Substitutions in a minibinder against the cellobiose phosphotransferase system YdjC-like protein

The binder covered a surface made of a beta strand near the target's N terminus, the helix that follows it and the loop beyond that helix. The target was the cellobiose phosphotransferase system YdjC-like protein of Enterobacteriaceae, possibly a single domain of it, and the binder was a 65-residue minibinder. All structures and all gains or losses in binding were computed, and none was checked by experiment.

Target sequence: MERVLIVNADDFGLSKGQNYGIIEACRNGVVTSTTALVNGAAIDHAAQLSRSTPELAVGMHFVLTLGEPLSAMPGLTRDGRLGKWIWQQAEEDSLPLEEIAHELACQYHRFVELFGHEPTHIDSHHHVHMFAQIYPIVAAFAREKGIALRIDRQVAAAE

Starting binder: MDDMDLKLVRFEVTRRPSPHAVEAILHFVSDEGERVRVPVTVTYAVPIDLERFQEMLRARGIVVN

Backbone model:
């Protein structure tokens, strides 16, 4: 098997501009994979473009810091929105872990609805999956689904 | 609809967290002058020769920082 550079573009689905940029970079041979925000404003557009770009590997970008969650998350939202207060809650050991586990499953199922296939890999927006309280949830889920988890760059950064 | 014609014009390295990974931003410009920025992570099984990778991008007319 020949070794290939992997160039992953984040935030597929965030906006039409992001989507077009990722597709153009893939057609140029620069980008080889992307991860999608299933709650992104342009996620339907991203899913449409992915169907005509089979060479682009599409994974899921688990999000707990931006936009609205797919499920009710009273322990993590303010006015129905996700935000950066997750960092304080992690420090205070007050993360709503059952809500987080449920939301992960909701985002996964939404991904499958949108794209018609399982994600090839999972990472997360703002690396939230690397919190000590959240990592076991994401790792167990990825293991159960047989999906690769992108975590090596976090370990390499010694955080 | 395909109503945005973007060209990749710049590859900006933002961080190198390890010898096997480079974090960067891809910069695009549309015919109308709109700018799009796409964060990317480059990974490889062996240490990345960043200068050689950047040379390949320059050969395609892409500015590197």
């Amino acid at each position: 098997m020949e070794r290939v550079l992997i160039v992953n573009a984040d935030d597929f689905g965030l906006s039409k501009g992001q989507n077009y940029g990722i597709i153009e970079a893939c057609r140029n041979g620069v980008v080889t994979s992307t991860t999608a925000l299933v709650n992104g404003a342009a996620i339907d557009h991203a899913a449409q473009l992915s169907r005509s770009t089979p060479e682009l590997a599409v994974g899921m970008h688990f999000v707990l810091t931006l936009g609205e969650p797919l499920s009710a998350m009273p322990g993590l939202t303010r006015d129905g929105r996700l935000g950066k207060w997750i960092w304080q809650q992690a420090e205070e050991d007050s993360l709503p872990l059952e809500e987080i586990a449920h939301e992960l499953a909701c985002q996964y199922h939404r991904f499958v609805e949108l794209f018609g296939h399982e994600p090839t890999h999972i990472d997360s927006h703002h690396h939230v999956h690397m919190f000590a309280q959240i990592y076991p949830i994401v790792a167990a889920f990825a293991r159960e689904k047989g999906i690769a988890l992108r975590i090596d760059r976090q370990v390499a950064a010694a955080e | 609809m395909d109503d945005m014609d973007l060209k990749l014009v710049r590859f900006e390295v933002t961080r190198r967290p390890s010898p096997h990974a480079v974090e960067a931003i891809l910069h695009f410009v549309s015919d109308e002058g709109e700018r799009v920025r796409v964060p990317v992570t480059v990974t490889y099984a062996v240490p990345i020769d960043l200068e050689r990778f950047q040379e390949m991008l320059r050969a395609r007319g892409i500015v590197v920082n």

In the starting model, the binder's third strand paired with the target strand, with backbone hydrogen bonds from binder P39, T41 and T43 to target D10, N8 and I6. Binder V40, V42 and Y44 laid their side chains along the same stretch. Binder M4, L6, F28, V36 and V38 covered the target helix between G17 and A25, while binder L26 met target V30 and binder F53 met target L5. Each mutant was made from the best design so far and compared with it, and all substitutions were in the binder.

A21V was predicted to stabilize the complex and was carried forward. Neither alanine nor valine at this second-strand position kept a contact with the target, although a hydrogen bond appeared elsewhere, between binder D3 and target Y20. Valine suits beta strands better than alanine and may have steadied the binder's sheet, but the contacts at this position did not explain the result.

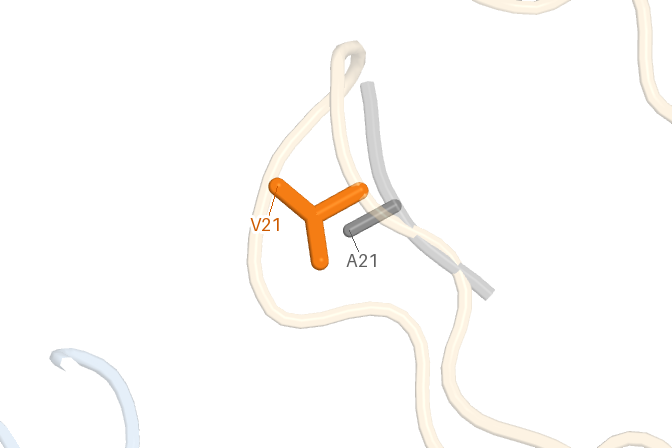
A21V, with no target residue near enough to draw; close-ups show the old side chain in gray, the new one in orange and target residues in blue. The close-ups each come from a single predicted structure, whose polar contacts are dashed; a bond that most other predictions lack is treated as absent in the text.

M4Y+P39S ranked higher, and both substitutions were kept. In the binder's N-terminal loop, M4 had lain against target G17 and Y20, whereas Y4 lay against Y20 alone, and the hydrogen bond from binder D3 was lost. S39 retained the backbone bond to target D10. Contact between two aromatic rings may have helped, as may removing a proline from a pairing strand, but the two effects were not separated.

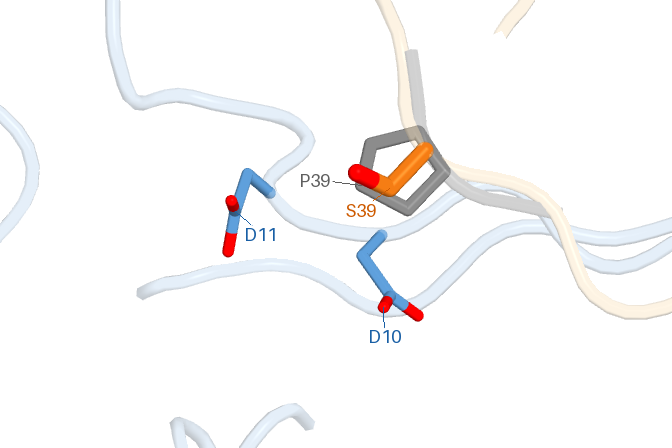
P39S beside target D10 and D11.

S39R+I48A brought a predicted gain and became the best design so far. R39 made the same backbone bond to target D10 as serine, and position 48, in the binder's helix, had no lasting target contact before or after. Elsewhere, binder F53 gained contact with target V30, while binder Y44 lost its packing against target R3 and V4. This suggested a shift in how the binder sat, which could not be assigned to either substitution.

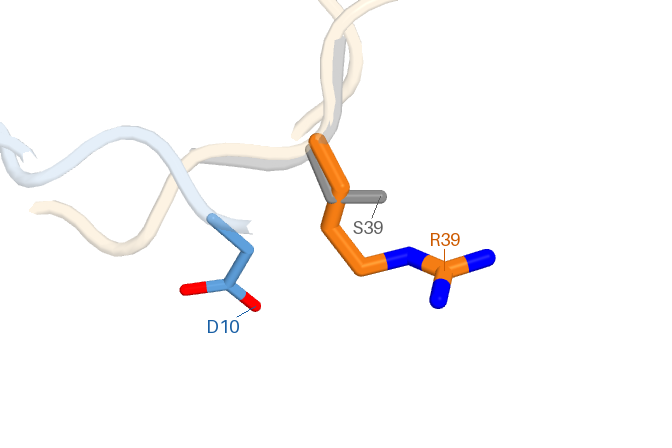
S39R beside target D10.

L50F left predicted binding unchanged and was not kept. Leucine at this helix position only grazed target L5, and phenylalanine did no more, so the larger hydrophobic side chain apparently found little extra surface to bury.

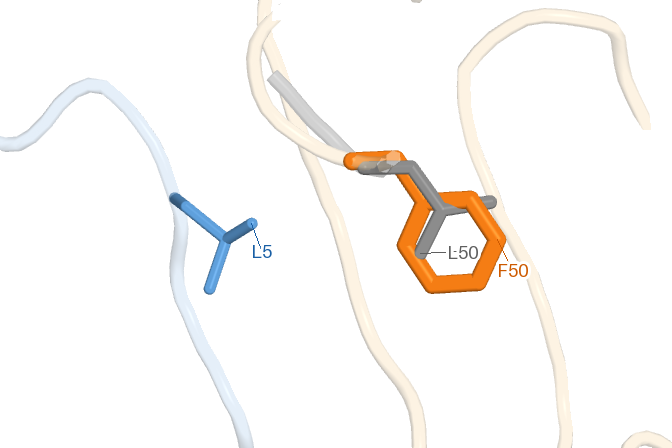
L50F with target L5.

R39M+L50F ranked level with the best design so far, which stayed in place. M39 preserved the backbone bond to target D10, and F50 again only brushed target L5. Since L50F alone had been neutral, the positive charge of R39 seemed to matter little, even with an aspartate as its backbone partner.

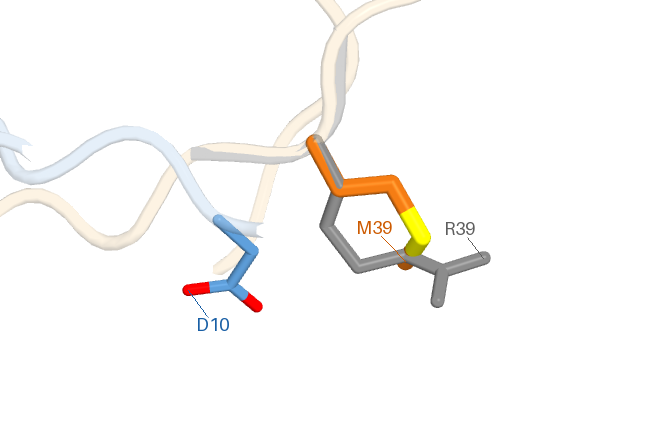
R39M with target D10.

V36A+D49H was predicted to destabilize the complex and was dropped. Binder V36, on the third strand, had rested on target G17, and alanine lost that contact. In the binder's helix, H49 lay against target V4 just as aspartate had. Glycine has no side chain to offer, so the binder must supply the bulk there. The shortening at position 36 was therefore the likelier cause, although it was not tested alone.

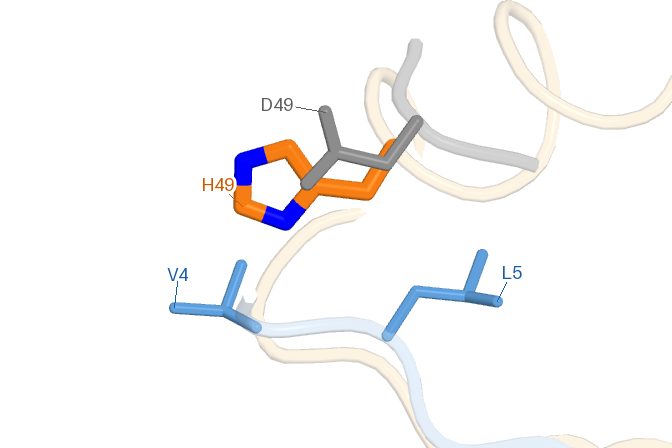
D49H near target V4 and L5.

D3E produced neither a predicted gain nor a loss. Binder D3 had no persistent target contact at this stage, while the longer glutamate reached from the loop to target Y20. The contact may have added little because binder Y4 and L6 already covered that residue, and D3 was retained.

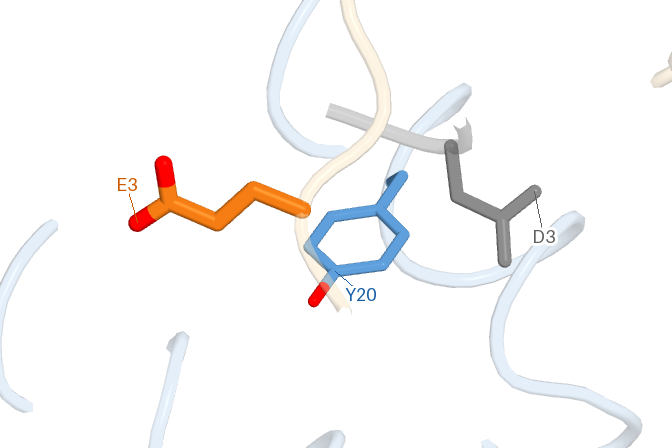
D3E with target Y20, the old binder superimposed on the new pose.

With L50W, predicted binding stayed about the same, and leucine remained. Tryptophan made only the glancing contact with target L5 seen for leucine and phenylalanine, which suggested that position 50 lay too far toward the rim for size to help.

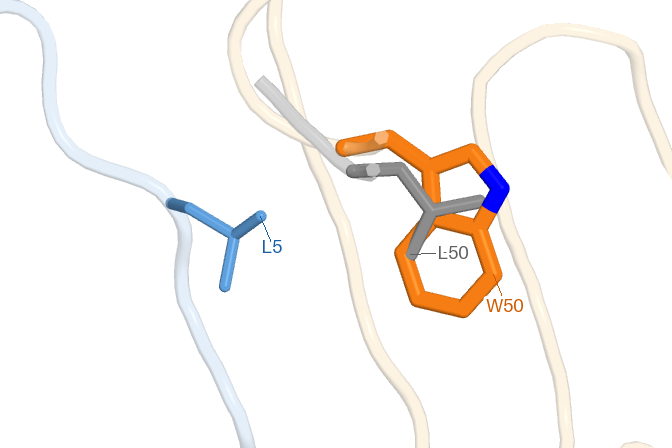
L50W next to target L5.

D49Y was neutral in the calculation and was not adopted. Tyrosine sat against target V4, as aspartate and histidine had. That this position accepted both a small acid and a large aromatic ring lent some support to V36A as the source of the earlier predicted loss.

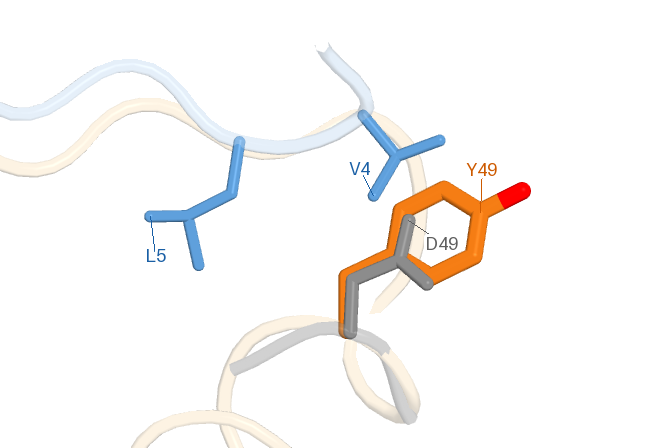
D49Y near target V4 and L5.

R39H ranked about the same, so arginine stayed. The backbone bond to target D10 persisted, and binder P17 picked up a contact with target Q154. Arginine, methionine and histidine thus appeared interchangeable, as might be expected where the main chain makes the contact.

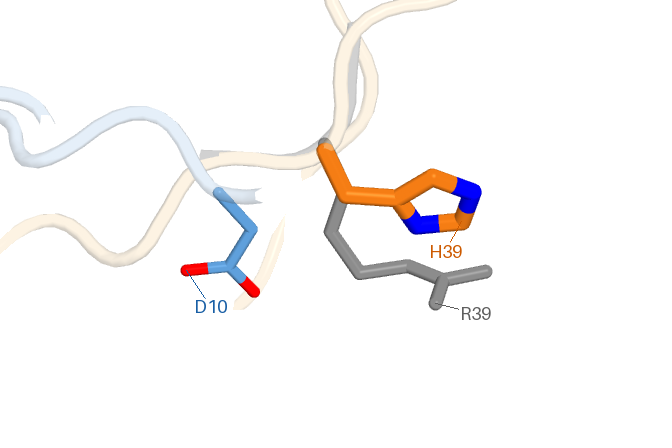
R39H beside target D10.

R39P+E55P gave a large predicted loss and was discarded. P39 still formed the backbone bond to target D10, as proline can through its carbonyl oxygen, and position 55 had no sustained target contact in either form. Binder F53 lost its contact with target V30, while binder S18 gained one with target R153. Proline lacks the amide hydrogen needed within a helix, so P55 plausibly distorted the helix carrying F53. Restoring P39 may also have contributed, since its removal had been part of an earlier predicted gain.

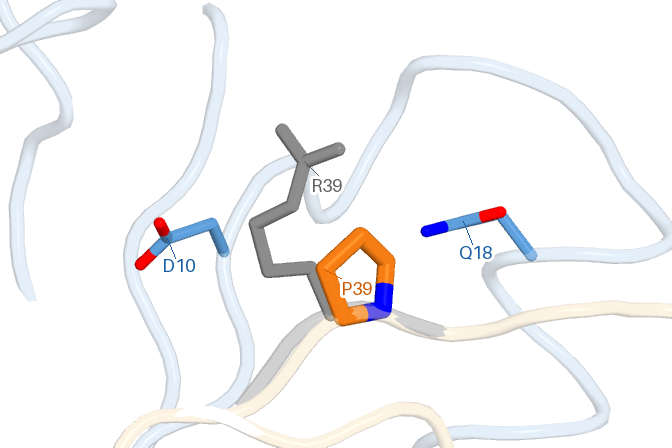
R39P with target D10 and Q18.

M1Q+F28Y was disfavored by the calculation and was set aside. Binder M1 had skimmed target Y20, and glutamine made no regular contact. On the second strand, F28 had covered target G21, E24 and A25; tyrosine kept the latter two and hydrogen-bonded to E24, but lost G21. A polar bond to a surface glutamate may have been poor compensation for a ring seated closely over glycine, though a contribution from M1Q could not be excluded.

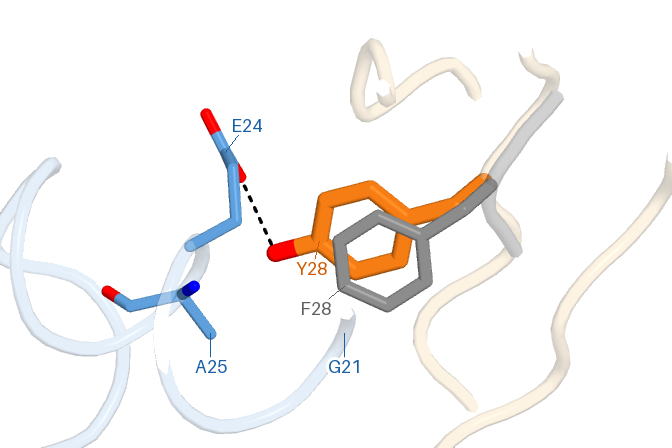
F28Y against target G21, E24 and A25.

Predicted binding was reduced for E23Y+L26V, and neither second-strand substitution was kept. Binder E23 had been in marginal contact with target H127, whereas tyrosine lay against target D152. Binder L26 had packed against target V30, which the shorter valine scarcely reached. Loosening that hydrophobic contact probably outweighed the new one, but the substitutions were only examined together.

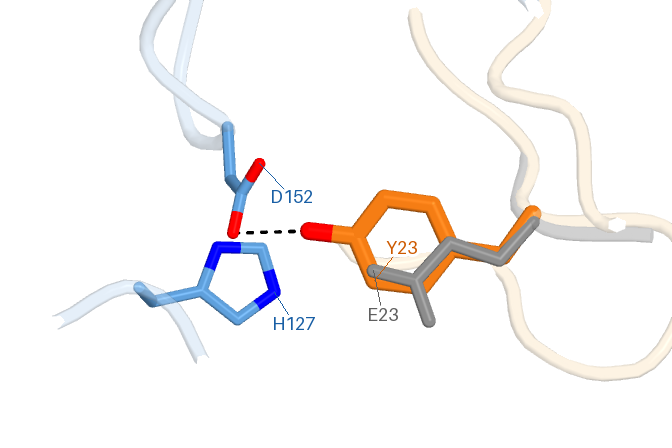
E23Y with target H127 and D152.

T41H made no appreciable difference to predicted binding, and threonine was retained. Both residues formed the backbone bond to target N8. Threonine also hydrogen-bonded to target R150, whereas histidine leaned on R150 and bonded to target D10 instead. With the strand pairing intact, one polar contact apparently stood in for another.

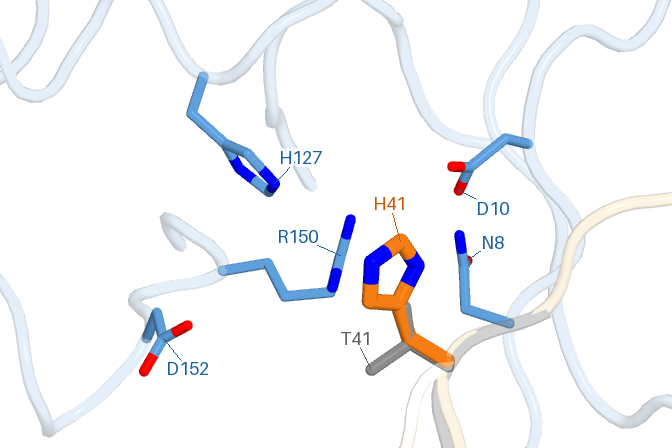
T41H among target N8, D10, H127, R150 and D152.

P17A ranked alongside the best design so far and did not replace it. Proline in this binder loop had lightly touched target D152 and Q154. Alanine settled against target R153, as did binder V21, suggesting that contacts with this target loop could rearrange with little consequence.

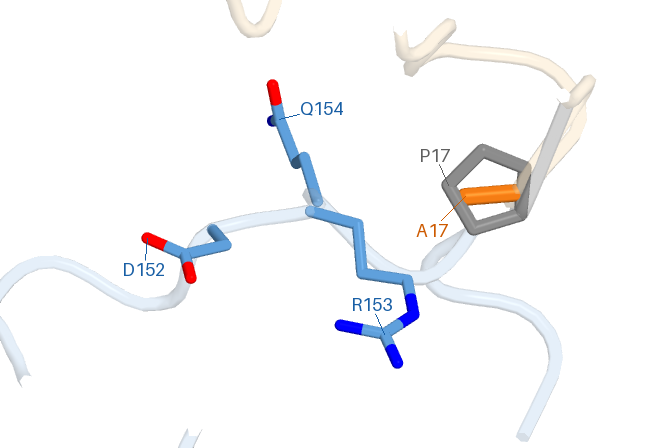
P17A near target D152, R153 and Q154.

L6K ranked lower and was not carried forward. Leucine on the binder's first strand had packed against target Y20, while lysine gave up that contact and came only just within reach of target E24. As a single substitution, this tied the predicted loss to position 6. Hydrophobic cover of the tyrosine ring was apparently worth more than a loose approach between opposite charges.

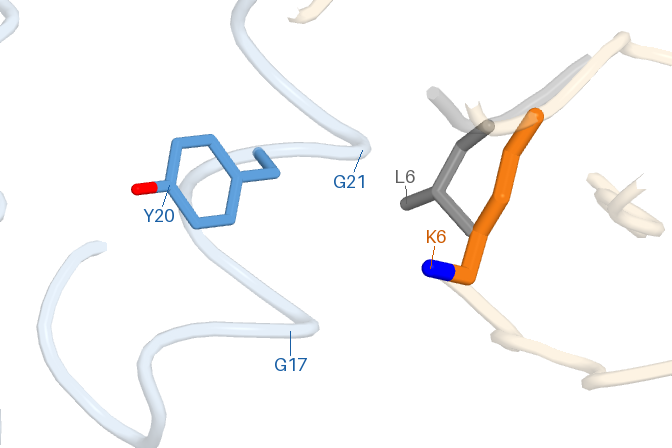
L6K with target G17, Y20 and G21.

The best design overall was the one reached with S39R+I48A, which differed from the start by M4Y+A21V+P39R+I48A. It ranked far higher than the starting binder, and its interface was predicted with confidence.

Final binder: MDDYDLKLVRFEVTRRPSPHVVEAILHFVSDEGERVRVRVTVTYAVPADLERFQEMLRARGIVVN

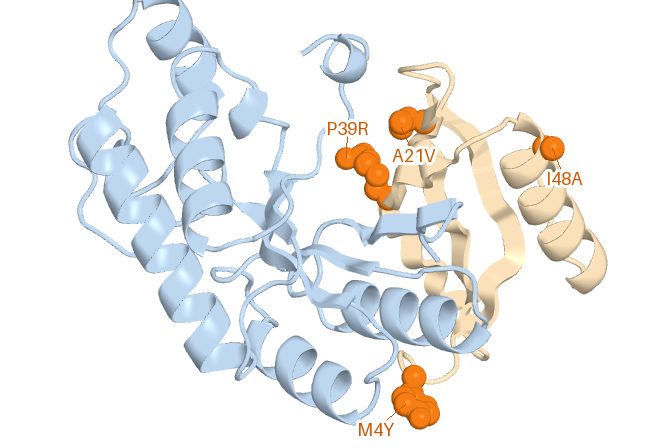
The whole final complex, with the target in pale blue, the binder in pale orange and the side chains that differ from the start as orange spheres.

Taken together, the predictions favored a binder that paired a strand with the target and placed hydrophobic side chains beside it. In the final model, binder R39, T41, T43 and A45 made backbone bonds to target D10, N8, I6 and V4. Binder V40, V42, Y44 and F53 covered the target strand around L5 and V7, binder L8, L26, F53 and L57 surrounded target V30, and binder R60 bonded to the backbone of target N28. On the target helix, binder Y4 and L6 covered Y20, and binder F28, V36 and V38 filled the space over G17 and G21. Many of these positions were never varied, so their importance rested on the modelled contacts alone.

The clearest predicted preference was for hydrophobic leucine over lysine at binder position 6. Paired substitutions pointed less firmly to tyrosine at 4, a full-length leucine at 26, phenylalanine at 28 and at least the bulk of valine at 36. Valine was favored over alanine at 21, perhaps through the binder's own fold. Binder position 39 accepted arginine, methionine or histidine, and 41 accepted threonine or histidine, while extra bulk at 49 or 50 and new contacts from 3 or 17 brought no predicted gain. The calculation disfavored mutants that traded close hydrophobic packing for polar contacts or shorter side chains, and most strongly the one that put prolines into both the pairing strand and the helix.